Biochemist: A tryptophan on one of the target's strands stands out at this site, among loops and acidic side chains. The target is an acetyltransferase (GNAT) domain protein from Megasphaera: MEIRQATTADIDAVEATYTELLTYEAAHGTASNWVLGLYPVRRTAELAVGEGSMFVLTEGGKLCASMILNEKQGKEYRLIPWRYVHDAKEIMVLHTLCIPPSQQRRGYGKKMVLYALEYAAAHGYKAVRIDTWFYNTAAAALYTACGFRFAGTASTKLEGVIDEEEKFFECKITG

The starting design is a 68-residue minibinder: METQEEYQRRRRLEQAIIILPQLPELMREMRRAASSSSSSDSSSSSRRAARLRAQLAAHLQAIAALLS

Folding the sequences together gives this model.
Amino acid sequence: MEIRQATTADIDAVEATYTELLTYEAAHGTASNWVLGLYPVRRTAELAVGEGSMFVLTEGGKLCASMILNEKQGKEYRLIPWRYVHDAKEIMVLHTLCIPPSQQRRGYGKKMVLYALEYAAAHGYKAVRIDTWFYNTAAAALYTACGFRFAGTASTKLEGVIDEEEKFFECKITG
Amino acid sequence: METQEEYQRRRRLEQAIIILPQLPELMREMRRAASSSSSSDSSSSSRRAARLRAQLAAHLQAIAALLS
Repeated sequence: MEIRQATTADIDAVEATYTELLTYEAAHGTASNWVLGLYPVRRTAELAVGEGSMFVLTEGGKLCASMILNEKQGKEYRLIPWRYVHDAKEIMVLHTLCIPPSQQRRGYGKKMVLYALEYAAAHGYKAVRIDTWFYNTAAAALYTACGFRFAGTASTKLEGVIDEEEKFFECKITG
Repeated sequence: METQEEYQRRRRLEQAIIILPQLPELMREMRRAASSSSSSDSSSSSRRAARLRAQLAAHLQAIAALLS
């Protein structure tokens, strides 16, 4: 098992994992509040790889999970009463954590989030922030188990199309 | 505030409305990939065509599930 930065060779597999998740959610009800062909899409992965911000978990050469780590905060982040306040460049944001249904229940979500915290510490970040859909209880439980605290809620609009309420979480980086 | 069940019902139609209009462009891309001759790398063209076919199939599956 390895977690590493993605390369262009990973993009096909990342797209396939987005498709698997979103097809499953269309059939069984959404946990993510994401939509096939709207977000996340292949271009989401292309842009993140090009910026060096995409990370993947591989097992035996198979792509099992992906996420995006950067300093980009949505405008709604300004509405949250954060406990750990720093300059934007000192805050890392975890986006687009995707574990496809076929790879779930193997602890990969926890491994990815803990890797993000180690990465943030190694790169001088003072805090990590995450947002997730209000009703994504599995994601909220995962972040809490990894040491994140709930920081507040705000309304937003996914890709300018889908109204949603989001929960926001933060974790202090000591070091 | 809207319950998760109420949200899910409203969202099924909204998702179908977002997904369905993507089909014509996917079909055009798939046709272009299938009609690519040996003027470009044919194995790369084959992989792209297979990937686009998988995306089209996924869109159709999602729409069918949302409307069922």

Structural biologist: Every structure and binding outcome here is computed rather than measured. The binder's N-terminus and first helix lie along that tryptophan, W133, and neighboring target loops, while its second helix meets a helical part of the target. Each mutant is made from, and compared with, the best design so far, called the reference.

Biochemist: In the binder's second helix, R51 forms a salt bridge with target D12 but also lies against the like-charged R42. Where does R51N land relative to the reference?

Structural biologist: Below it, in the prediction. Asparagine only grazes those two residues, and binder R11 and Q15 lose contacts too. The salt bridge probably outweighs any repulsion from target R42.

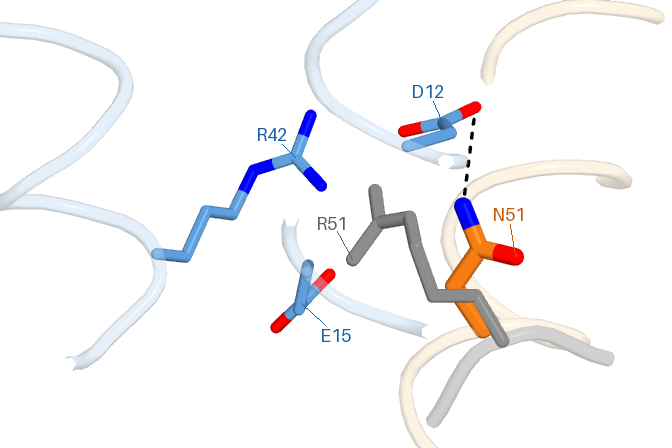
R51N beside target D12, E15 and R42, with the old side chain gray, the new one orange and target residues blue. Each close-up shows one of several predicted models, with close polar atoms joined by dashes; a bond that most other predictions lack is treated as absent in the text.

Biochemist: T3, in the binder's opening loop, just brushes target Y135. Could T3S cost the binder some grip?

Structural biologist: No, the predicted grip stays about as before. Serine makes the same glancing contact, so threonine's methyl group seems to contribute little. The reference keeps T3.

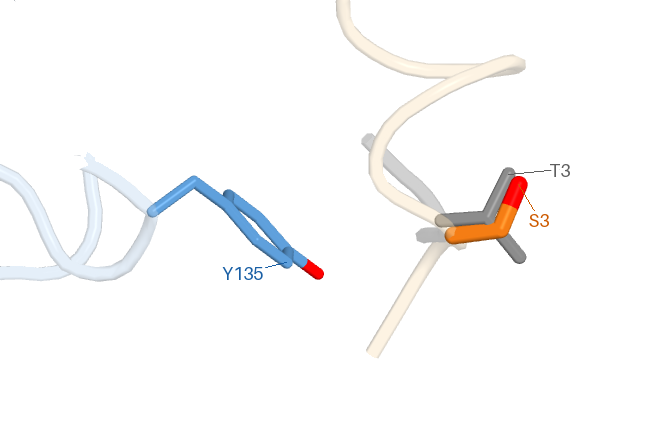
T3S shown with target Y135.

Biochemist: A58, in the second helix, scarcely reaches target T19, T23 and L36. Tell me whether A58F gains or loses affinity.

Structural biologist: It loses a great deal of predicted affinity. The mutant cannot be placed reliably on the target, so its contacts are unknown. My inference is that the ring overfills a gap suited to a methyl group.

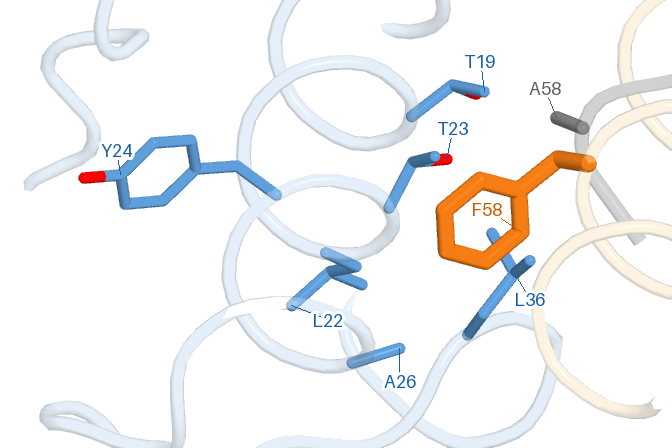
The A58F mutant laid onto the reference pose, with target T19, L22, T23, Y24, A26 and L36.

Biochemist: Y7, in the first helix, hydrogen-bonds to target N33 and rests against both it and W133. Which way does Y7D shift affinity?

Structural biologist: Downward; affinity is expected to drop. Aspartate finds no lasting contact, the binder shifts, and its E2, Q4 and Q8 each lose an interaction. Either losing the ring or adding negative charge near target D163 and E164 could be responsible.

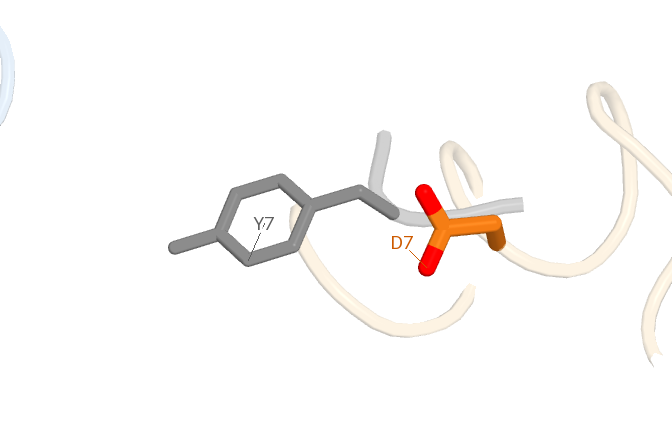
Y7D, with the old binder laid onto the new pose.

Biochemist: Back to binder R51 and its salt bridge to target D12. Where does R51F land?

Structural biologist: Far below the reference in predicted binding. The ring lies against target D12 and E15. Binder Q4 gains contacts, but R11 and Q22 lose hydrogen bonds. Like asparagine, phenylalanine cannot pair with an acid, and covering carboxylates with a nonpolar ring may add a further penalty.

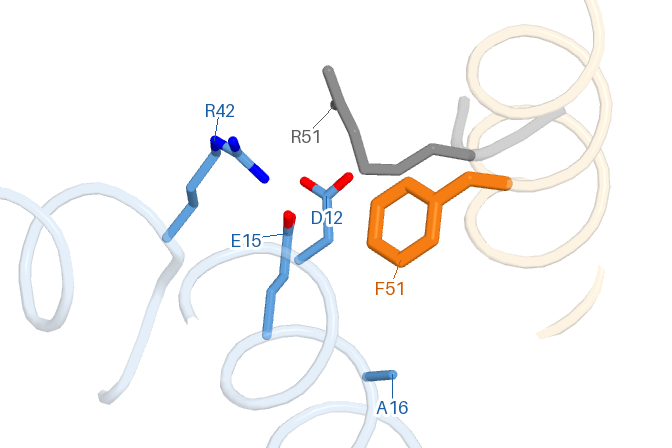
R51F among target D12, E15, A16 and R42.

Biochemist: Q4, early in the first helix, leans on target Y135. Could Q4M loosen the grip?

Structural biologist: No, the modelled grip is much the same. Methionine leans on the same tyrosine, suggesting that a side chain of similar reach serves without the amide. Q4 stays.

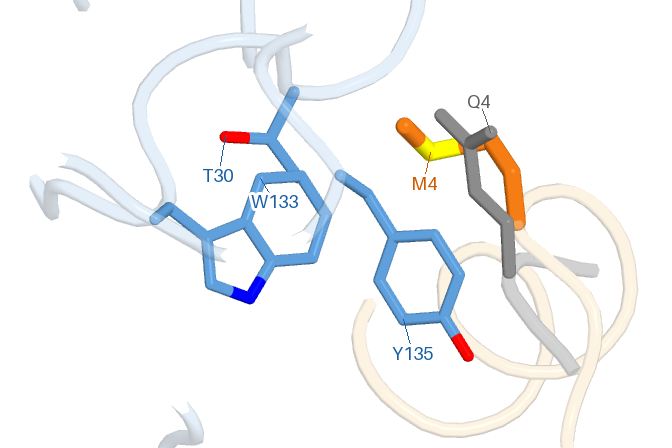
Q4M near target T30, W133 and Y135.

Biochemist: Take binder Y7 again, against target N33 and W133. Does Y7N gain or lose affinity?

Structural biologist: Neither; predicted affinity is about unchanged. Asparagine settles against target W133 and Y135, although binder Q4 and R11 each lose a contact. The ring therefore looks dispensable, which points to charge as aspartate's likely problem. The reference retains Y7.

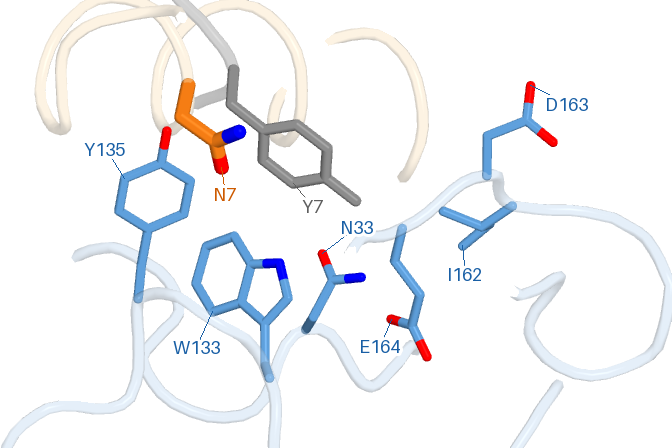
Y7N with target N33, W133, Y135, I162, D163 and E164.

Biochemist: A62, in the second helix, skims target A26 and L36. Predict the direction in which A62F shifts affinity.

Structural biologist: Downward; computed affinity drops. The ring reaches target A26, and binder R12, Q15 and A58 gain contacts. However, binder Y7 lets go of target N33, and binder E2 loses its hydrogen bond to target Y135. The bulk may reseat the binder at the expense of its N-terminal end.

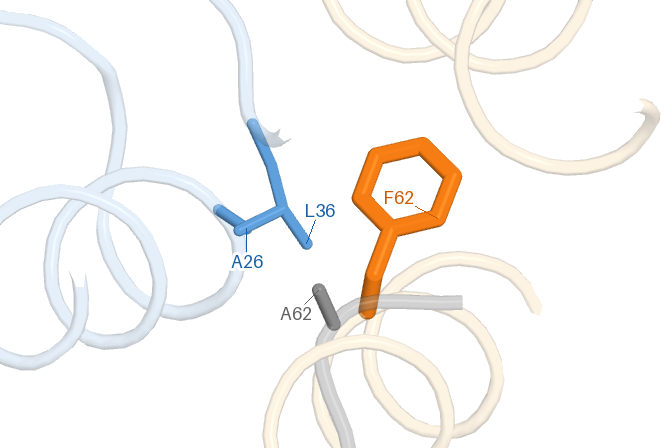
A62F beside target A26 and L36.

Biochemist: Binder A58 has only that faint contact with target T19, T23 and L36. Where does A58N land?

Structural biologist: Far below the reference, by prediction. Asparagine presses against both threonines, while binder Q55 loses its hydrogen bond to target T19. Even modest growth seems to crowd this spot, and burying an amide without good partners could add to the cost.

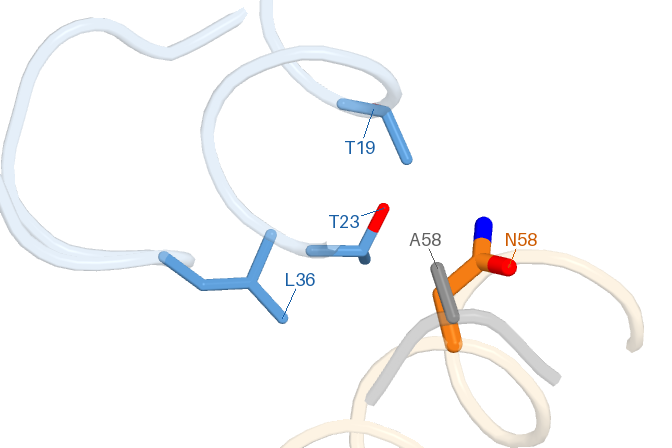
A58N facing target T19, T23 and L36.

Biochemist: Q8, in the first helix, touches target G29 and T30 and hydrogen-bonds to the latter's backbone. Could Q8I cost some grip?

Structural biologist: No, the expected grip stays roughly level. Isoleucine merely brushes target W133, and binder E2 and Y7 each lose a contact. Binder R12 gains a hydrogen bond to the backbone of target A26, which may compensate. The edit is not kept.

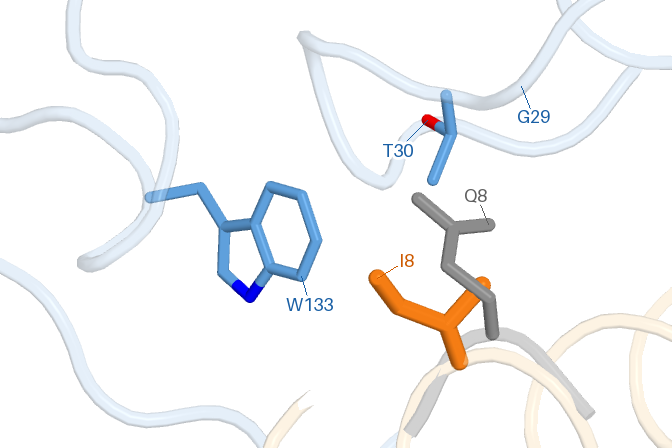
Q8I with target G29, T30 and W133.

Biochemist: E2, in the opening loop, hydrogen-bonds through its backbone to target Y135. Tell me whether E2P gains or loses affinity.

Structural biologist: It gains predicted affinity and becomes the reference. Proline keeps the same backbone bond, so the contacts don't explain the gain. It may stiffen the loop in a useful shape, or removing a negative charge may help near an acidic surface.

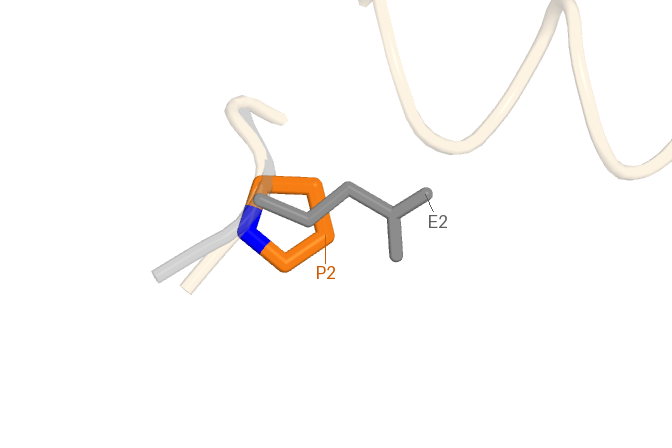
Close-up of the binder's E2P edit.

Biochemist: R11, in the first helix, hydrogen-bonds to target N33 and lies against I162. Which way does R11E move affinity?

Structural biologist: Steeply downward, in the prediction. Glutamate holds no stable contact, and the binder adopts a different pose. Reversing the charge probably brings repulsion from the target's acidic run of D163, E164 and E165, while also sacrificing arginine's long reach.

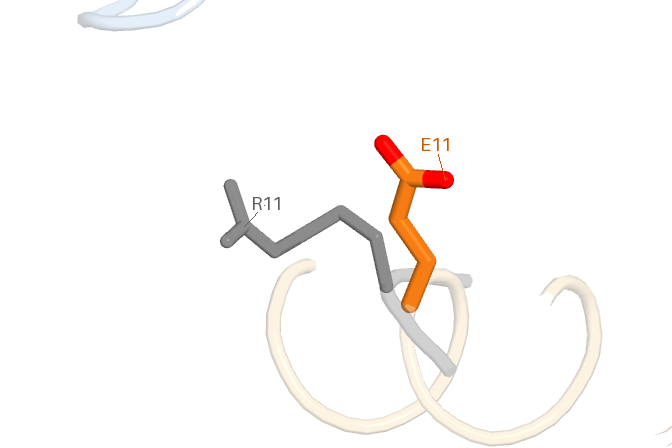
R11E, with the old binder superimposed on the new pose.

Biochemist: L66, near the end of the second helix, rests on target A26. Where does L66F land?

Structural biologist: Below the reference in modelled binding. Phenylalanine finds no settled partner. Binder Q61 reaches target T23, but binder I18, I19 and Q22 all lose interactions. The ring apparently fits this edge poorly and disturbs the other helix.

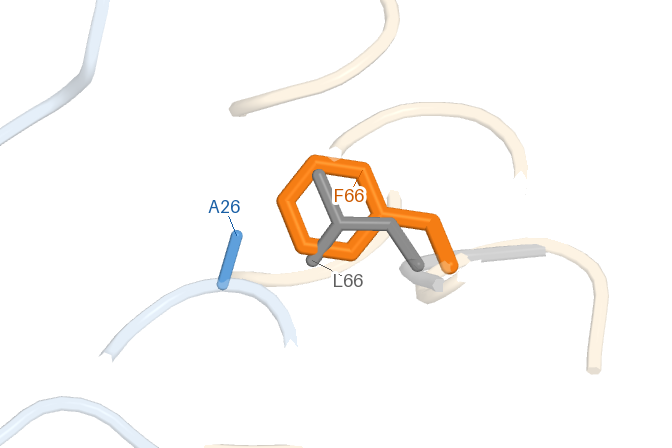
L66F shown with target A26.

Biochemist: Q15, in the first helix, sits against target V35. Could Q15N cost the binder some grip?

Structural biologist: No, the predicted grip tightens, and this edit joins E2P in the reference. Asparagine still meets that valine, and binder Q8 trades target G29 for W133. Binder R11 and Q22 actually lose hydrogen bonds, so the contacts offer no simple explanation. Perhaps the shorter side chain lets the helix sit more comfortably.

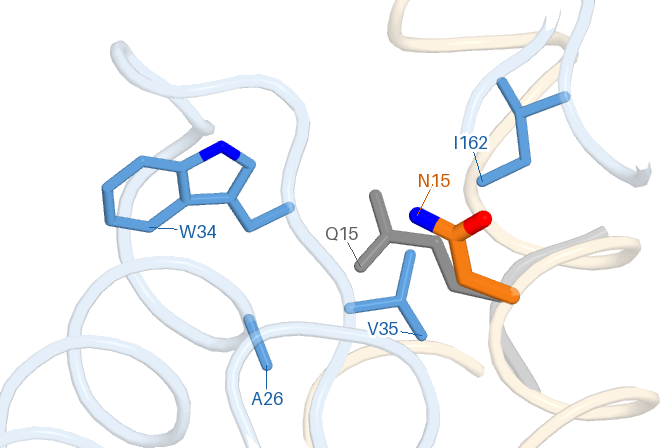
Q15N among target A26, W34, V35 and I162.

Biochemist: Binder A58 still only grazes target T19, T23 and L36. Does A58L gain or lose affinity?

Structural biologist: It loses affinity, as modelled. Leucine contacts both threonines and binder A62 reaches target T23, but binder I18, I19 and Q55 each give up a contact. Aromatic, polar and aliphatic replacements all fare worse, so size is the likely common cause.

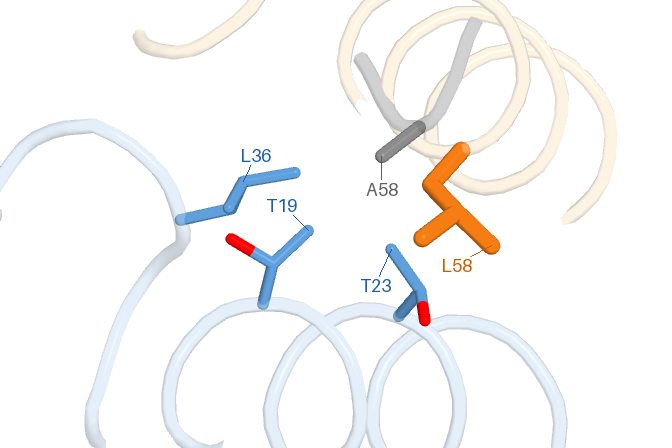
A58L facing target T19, T23 and L36.

Biochemist: Binder Q8 now touches target T30 and W133, keeping its hydrogen bond to the threonine's backbone. Predict the direction for Q8E.

Structural biologist: Neither direction; expected affinity is about unchanged. Glutamate has nearly the same shape and reproduces those contacts. This position seems to tolerate a negative charge better than binder positions 7 and 11 do. Q8 stays.

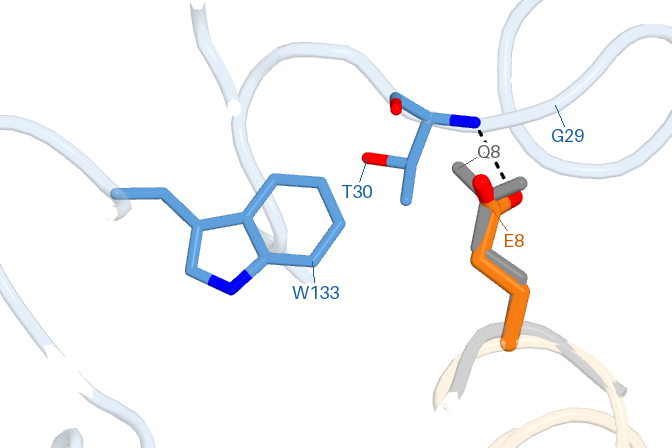
Q8E beside target G29, T30 and W133.

Biochemist: Binder N15 rests against target V35. Where does N15I land relative to the reference?

Structural biologist: Below it, by prediction. Isoleucine keeps the valine contact, and binder R11 and Q22 recover their hydrogen bonds. Yet binder Q8 moves from target W133 back to G29, and binder I19 and Q55 lose some packing. A compact side chain may fit here better than either longer glutamine or beta-branched isoleucine.

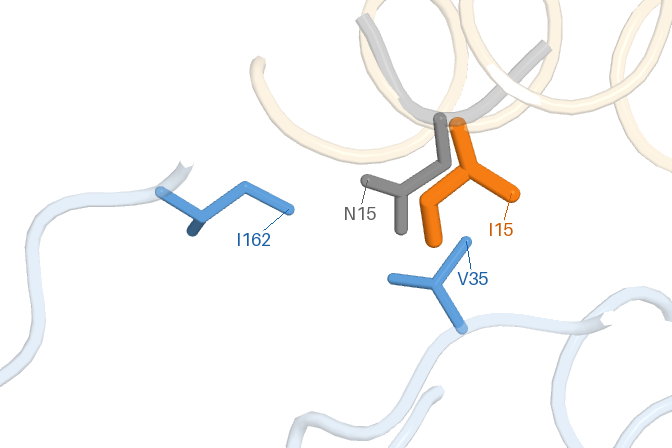
N15I with target V35 and I162.

Biochemist: Which design comes out best overall?

Structural biologist: The one carrying E2P and Q15N, which has a confidently modelled interface and is predicted to bind better than the start: MPTQEEYQRRRRLENAIIILPQLPELMREMRRAASSSSSSDSSSSSRRAARLRAQLAAHLQAIAALLS

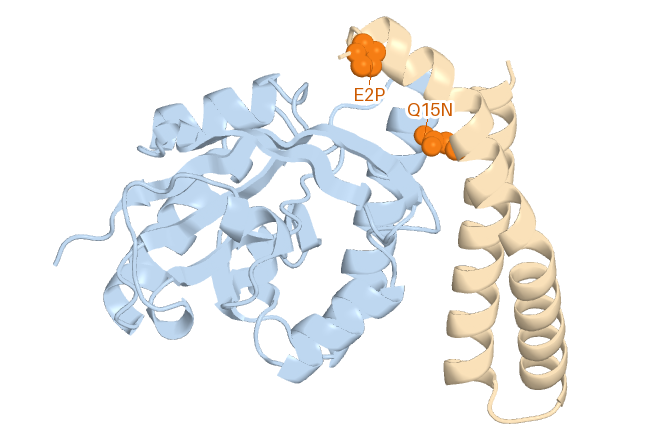
The whole final complex, with the target pale blue, the binder pale orange and the side chains changed by E2P and Q15N as orange spheres.

Biochemist: So what does this target want from a binder?

Structural biologist: The predictions favor a hydrophobic center, with binder I18 and I19 covering target V35, L36, L38, V161 and I162, and an N-terminus that lays binder M1 on target F134 and Y135. That rests on contacts alone, since those positions are unedited.

Around that center, they favor proline at binder position 2, compact asparagine at 15, arginine over glutamate at 11, and arginine at 51 to pair with target D12 and E15. Along the second helix, they prefer alanine at 58 and 62 and leucine at 66. Binder positions 3, 4 and 8 tolerate the replacements tried, and 7 accepts tyrosine or asparagine. They disfavor negative charge at 7 or 11, losing the positive charge at 51, phenylalanine at 62 or 66, and extra bulk at 58, where a light contact seems to leave little spare room.